Side-chain changes in a minibinder for 2-hydroxymuconate semialdehyde hydrolase

The surface covered by this binder ran from a group of helices onto a stretch of neighboring loops. It offered nonpolar patches of leucine, methionine, alanine and proline, with arginines, glutamates and histidines among them. It belonged to the target, a 2-hydroxymuconate semialdehyde hydrolase from the Terrabacteria group. All structures and binding effects here were computed rather than measured, so they are best read as plausible guesses.

The target sequence, possibly one domain of the protein: MTEIHERTVTTNGYSTFLLESGAENPETVILLHGGGPGATASSNWRGFMPLLSEYRVLAPDLVGYGRTDHPDEGPAALLGWLRMRVEQVLALMDALGIARAHLVGNSMGGALAMHLLMAEPGRFQRVSLMGSAGGEAHPTPEVMRMVTFYKDPSMSALENLTTWFVYDEDLLDRSVSSIVAERHREIMRPEVRRSYTRFFSPTSTPAEAAVPPSALRRMPHPFLVVHGREDRFVAPESSVYLQQHLPNAQLHIFEKCGHWVQIEKAQGYAVLLRTFLSGAL

The starting binder, 65 residues long: MNKEEYAEFYLELIPHSFVKTVEYFVYDFKEMKEDGASKEELEKFADDFFKDFIESFKENLKLVF

Folding the sequences together gives this model.
Amino acid sequence: MTEIHERTVTTNGYSTFLLESGAENPETVILLHGGGPGATASSNWRGFMPLLSEYRVLAPDLVGYGRTDHPDEGPAALLGWLRMRVEQVLALMDALGIARAHLVGNSMGGALAMHLLMAEPGRFQRVSLMGSAGGEAHPTPEVMRMVTFYKDPSMSALENLTTWFVYDEDLLDRSVSSIVAERHREIMRPEVRRSYTRFFSPTSTPAEAAVPPSALRRMPHPFLVVHGREDRFVAPESSVYLQQHLPNAQLHIFEKCGHWVQIEKAQGYAVLLRTFLSGAL
Amino acid sequence: MNKEEYAEFYLELIPHSFVKTVEYFVYDFKEMKEDGASKEELEKFADDFFKDFIESFKENLKLVF
């Protein structure tokens, strides 16, 4: 098992926190977390990172989340924050001397992955999208609850929201309490609340990150698109849409699986992902 | 970074997301009406939404300045 290390790297004059494993490996995979309340690289990816032991794996906290800096006067809309995160990831790659990387994006992290490809297409190799935003889907009631989460940031509200991310609550009984505790500590930090309520509102939702078909057709990169069939946040049809418009995309839908494919189908997804990243798929 | 392709992306994305957001608003407005919302409630919903939405749209346009 590759050990996971914590690092802080200066990016564009502010601190980016990341998890790193496999620093000695020649190929790099960057894991981009989703946009839920209290989301971090740790809560999203720590358990999955050991399954990618042949890669150098980087999982940053995106600006406005976790232990990365929280700008006092960030943009008043999600799309500006997404632009800052594009610049953050590119600056991180530059600071670490990484010329090219693979991308894996969950939810809003999937939208970020596609925005990264538009910004610097030559910096990225193969891309996997998991329960991804950036397709076409009406915001679900669950997404709207997430966007307005700070109307009730109680532990029980976070517990309820967290159970919506998964299909099989029994799988997460002990993991759910650990994830909820970690995320509750995050949501109680004033700077985390300030950032979240700055970039999300009823009029500033993940729908702003939707990628038009003409832009999707201009992404020649190989894609592996995955989705949980029982995803309550993003309908699986959003991933069908992405696959149909991306010129080089394969799609896999996991049955009995919700939004967190990397947790509920960790082994199956890791096998599929590693096969894809190797070029065999 | 290809500066022209990146600027073109935002010039495509912003209008696309604008249209989609309005479509989603209309769906929500119709659902509220079917659920028995009063005229006053519907008017407030629309006023609040478009006030904030126009400010969000103007903020997003700064990405192409």

The binder's first helix stretched from target R83 and A119 at one end of the site to the loop around target H138 at the other. Its second helix lay against target T203, E208 and L79. Each variant was made from, and compared with, the best design up to that point, called the parent sequence.

1. Y6F+L13R+S56A changed both binder helices. Y6 had rested against target R83 and A119, L13 had touched target L79 and P212, and S56 had hydrogen-bonded to target E208. The variant came out far behind in the prediction and was dropped. It had no reliable placement on the target, so no new contacts could be read. Putting a charged arginine into a nonpolar contact may have been costly, but the hydroxyls of Y6 and S56 disappeared at the same time.

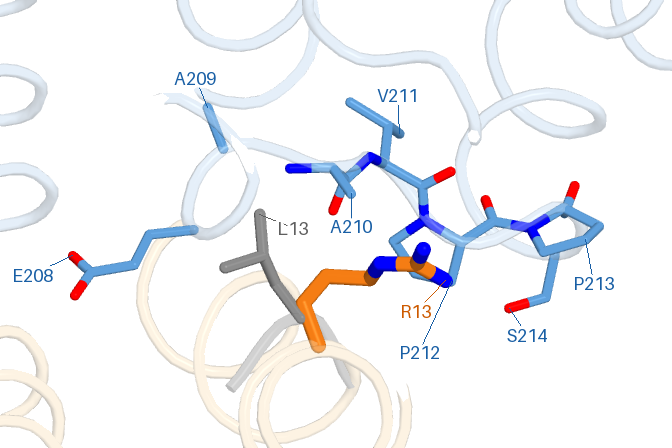
L13R is overlaid on the parent's pose near target E208 through S214, with the old side chain gray, the new one orange and target residues blue. Here and below, any dashes link polar atoms that lie close in one sampled model; some don't hold up in repeat predictions, and the text doesn't count them.

2. F9L+H16D+F49L replaced three ring-bearing side chains. Binder F9 had lain against target H115, M118 and A215, and F49 against target T203. H16 had hydrogen-bonded to target E136 and touched A210 and P212. By the model, this variant was far less likely to bind, and the parent sequence stayed. No dependable complex emerged. An aspartate at position 16 could have repelled target E136, although its effect could not be separated from those of the two leucines.

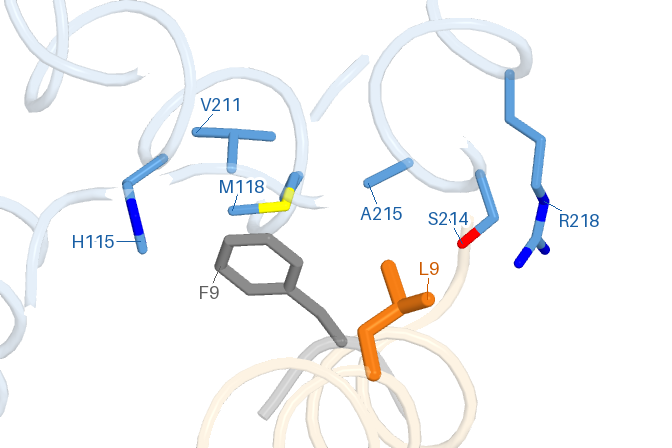
F9L is shown among target H115, M118, V211, A215 and R218.

3. Y6I+Y10R+N60I altered the part of the binder facing the target helix that carries L79 and R83. Both tyrosines had touched target R83, with Y6 also reaching A119, while N60 had met target L79. The modelled interface deteriorated sharply, and none of the changes was kept. The binder's position became too uncertain to assign contacts. Repulsion between the new R10 and target R83 was one plausible cause, and the loss of two broad aromatic rings was another.

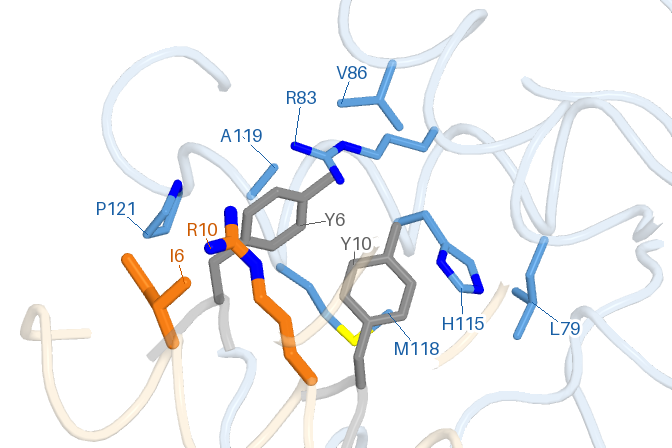
Y6I and Y10R appear with target L79, R83, V86, H115 and A119.

4. F9Q put a polar amide in place of the first-helix ring that touched target H115, M118 and A215. The prediction was about level, so the parent sequence was retained. Q9 still lay against target M118 and hydrogen-bonded to its backbone, while binder L13 traded target L79 for H115 and M118. The new bond and the neighboring leucine may together have made up for the missing ring.

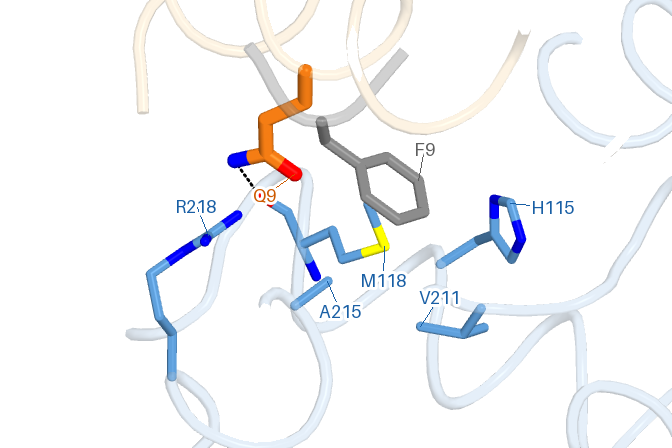
F9Q is drawn beside target H115, M118 and A215.

5. S17P changed a serine in the middle of the first helix, where it had touched target E208. The variant fell far behind in the prediction and was set aside. The model found no convincing way to seat it. Proline lacks the backbone NH needed for a helical hydrogen bond, so it probably distorted the helix that supplied most of the interface.

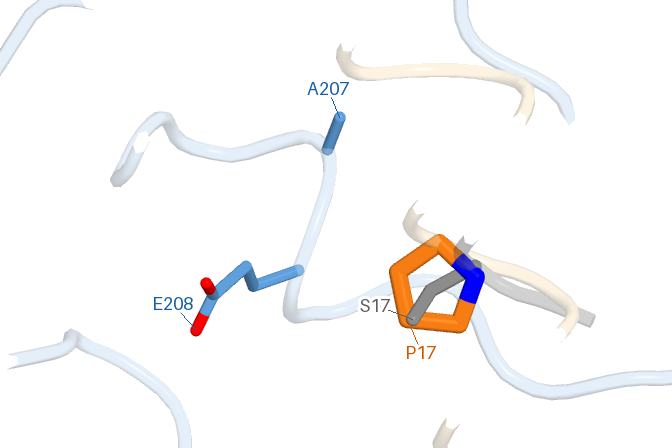
S17P is shown next to target A207 and E208.

6. N2D added a negative charge to the binder's opening loop, at a residue with no consistent target contact. The modelled interface was essentially unchanged, and N2 stayed. The aspartate found no lasting partner either, which probably explained why the swap mattered so little.

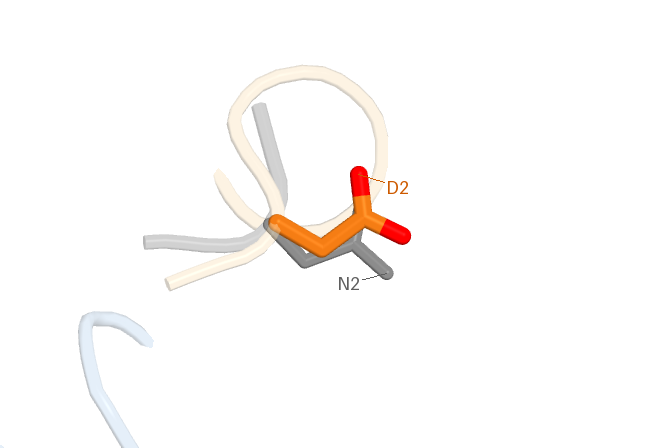
N2D is shown with no target residue near enough to draw.

7. E5R reversed a charge near the start of the first helix, where the glutamate had made no stable contact with the target. The modelled interface improved, and this variant became the parent sequence. R5 lay against target M118 and P121, and the backbone of binder N2 gained a hydrogen bond to target E120. Farther along, the hydrogen bonds from binder H16 to target E136 and from binder D28 to target H138 were lost. Arginine's long side chain apparently extended the interface enough to outweigh those losses, and its charge may have suited the neighborhood of target E120.

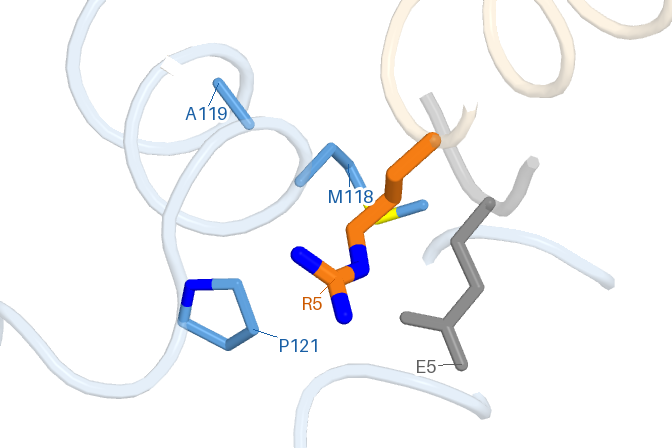
E5R appears alongside target M118, A119 and P121.

8. I14T+S17E+F53Y made three binder positions more polar. I14 had only grazed target L79, S17 had sat against target E208, and F53 had been in faint contact with target T203. The model rated this variant much less likely to bind, and it was discarded. E17 placed its negative charge close to target E208, and binder S56 lost its hydrogen bond to that same glutamate. T14 had no regular contact, and Y53 remained marginal. Charge repulsion was the likeliest explanation, though S17E was not tested alone.

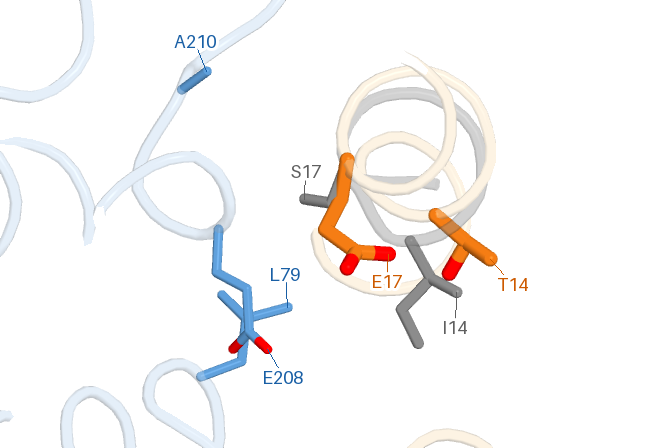
S17E and I14T are shown with target L79, E208 and A210.

9. L63V shortened a side chain near the end of the second helix. The leucine had touched target L79, G80 and R83, with a hydrogen bond from its backbone to R83. The variant came out roughly even in the prediction, leaving the parent sequence in place. V63 kept only the packing against target R83, which suggested that leucine's extra reach contributed little.

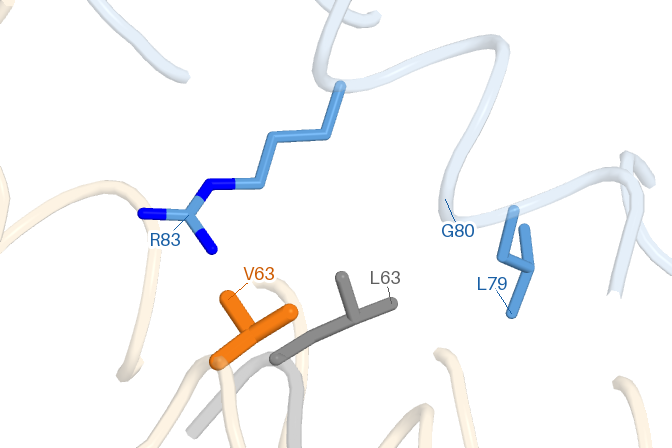
L63V is drawn against target L79, G80 and R83.

10. F53L+N60D+V64A was confined to the second helix. F53 had brushed target T203, N60 had rested on target L79, and V64 had lacked a steady partner. Predicted binding hardly moved, and the changes were not adopted. D60 still touched target L79 but sat near the like charge of E208, which lost its hydrogen bond from binder S56. Meanwhile, binder T21, Y24 and Y27 picked up contacts with target T203, V143 and M144, respectively. These gains may have offset an unfavorable charge.

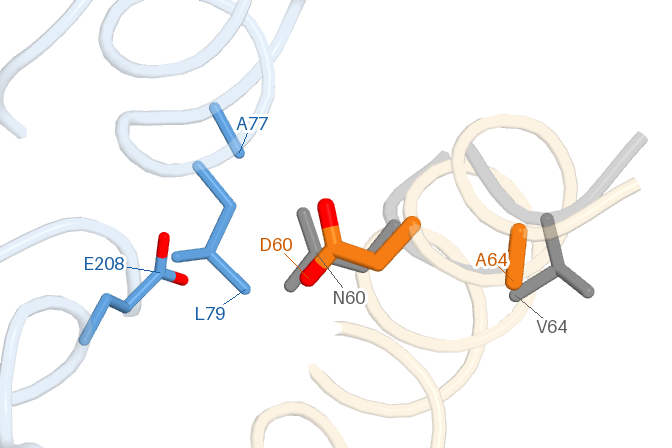
N60D and V64A appear with target A77, L79 and E208.

11. Y6S+E12N+Y27G trimmed three side chains along the first helix. In the parent sequence, Y6 touched target R83, V86, H115 and A119 and hydrogen-bonded to H115. E12 touched target P212, hydrogen-bonded to S214 and formed a salt bridge with R218, while binder Y27 had no persistent contact. The modelled interface deteriorated, so the parent sequence stood. S6 only skimmed target R83, and N12 scarcely reached target P212. Losing the tyrosine's packing or the salt bridge could each have hurt, and glycine may also have loosened the helix.

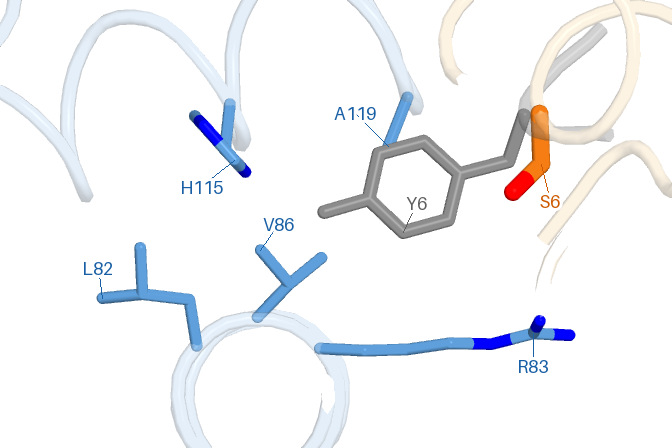
Y6S is shown among target L82, R83, V86, H115 and A119.

12. L13F enlarged a nonpolar first-helix residue that, in this parent sequence, touched target L79. The variant came out behind in the prediction, and leucine was kept. F13 lay against target H115, V211 and P212 instead, and the hydrogen bond from binder S56 to target E208 disappeared. The ring found new partners, but its bulk may have shifted the binder at the expense of the fit elsewhere.

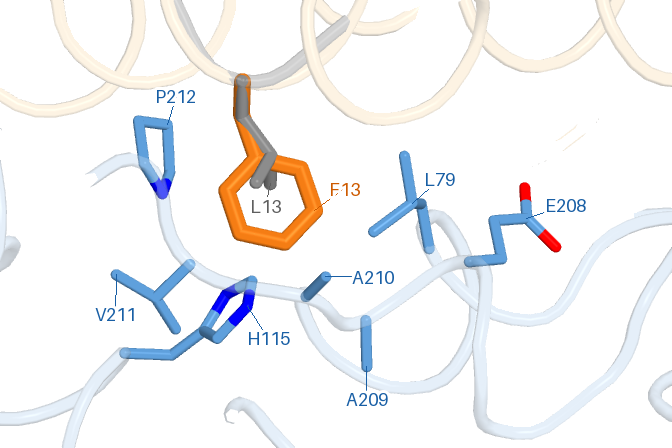
L13F is drawn with target L79, H115 and E208 through P212.

13. Y24W enlarged an aromatic residue later in the first helix, where tyrosine had touched target H138, P139 and A207. By the model, the variant was more likely to bind, and it became the parent sequence, with E5R retained. W24 kept those partners and added target E136, A137 and P206. Binder H16 regained its hydrogen bond to target E136, although binder F49 and D52 left target T203. The broader indole ring probably spanned the two target loops more fully than tyrosine had.

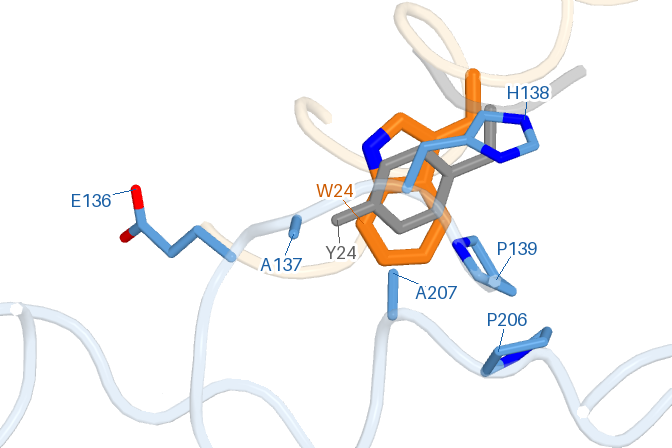
Y24W appears with target E136 through P139, P206 and A207.

14. Y6A+F9A+L63Y removed two rings from the first helix and added one to the second. Y6 had touched target R83, V86 and A119 and hydrogen-bonded to H115, and F9 had covered target H115, M118 and A215. L63 had met target L79 and G80, its backbone bonded to R83. The modelled interface deteriorated greatly, and the variant was abandoned. A6 had no stable contact, A9 reached only target M118, and Y63 only target R83. Stripping both rings from the helical patch was the probable cause, though the tyrosine at 63 could have contributed.

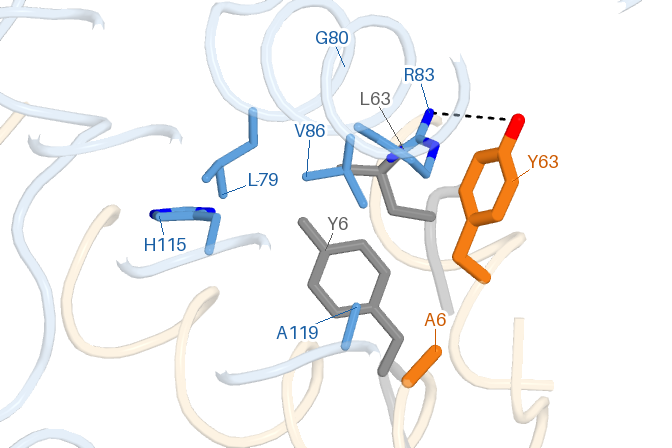
Y6A and L63Y are shown near target L79, G80, R83, V86, H115 and A119.

15. T21A+D52N+F53L changed both helices near the loop side of the site. T21 had touched and hydrogen-bonded to target T205, D52 had rested on target P202, and F53 had made no regular contact. The variant came out ahead in the prediction, and all three changes were carried forward. A21 just reached target A207, N52 stayed on target P202, and L53 still had no steady partner. Elsewhere, binder W24 gained a hydrogen bond to the backbone of target E136, while binder K20 and Y6 added contacts with target A207 and M118, respectively. The changed residues' own contacts did not explain the gain. The helices may have settled differently, but no single change could be credited.

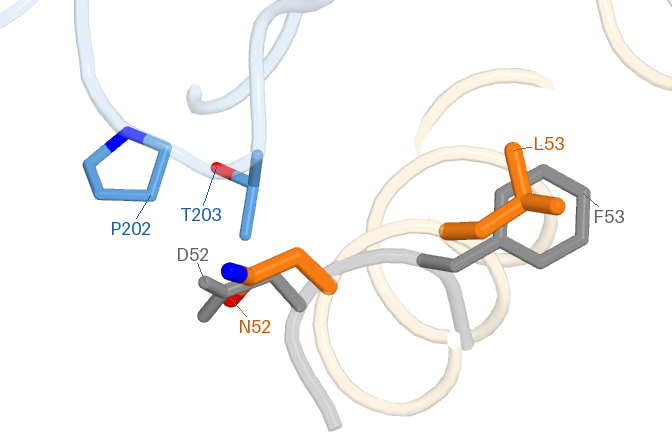
D52N and F53L are drawn beside target P202 and T203.

The best design overall carried E5R+T21A+Y24W+D52N+F53L. It finished far ahead of the starting binder in the prediction, with a confidently modelled interface.

Its sequence: MNKERYAEFYLELIPHSFVKAVEWFVYDFKEMKEDGASKEELEKFADDFFKNLIESFKENLKLVF

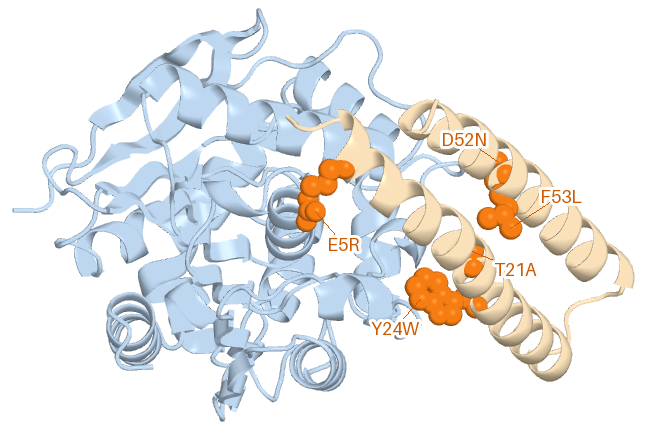
The whole final complex is shown with the target pale blue, the binder pale orange and the side chains that differ from the start as orange spheres.

The predictions favored a binder whose first helix held both ends of the site. At the helical end, that meant a long arginine at position 5 reaching target M118 and P121, and a tyrosine at 6 lying against target R83, V86 and A119 while bonding to H115. Position 9 accepted either phenylalanine or glutamine against target M118, and position 13 did better with leucine than phenylalanine. At the loop end, tryptophan at 24 outperformed tyrosine across target E136 through P139, P206 and A207.

The best model also matched the target's charged groups, with binder E12 pairing with target R218, binder H16 and K20 with target E136, and neutral binder S17, S56 and N60 gathering around target E208. Positions 2 and 63 tolerated conservative swaps, while A21, N52 and L53 were favored only as a set.

The clearest thing to avoid, by the model, was proline at 17. Variants with several changes also argued, less directly, against small side chains at 6, arginine at 10 or 13, and acidic residues at 16 or 17, where they would face the target's own glutamates.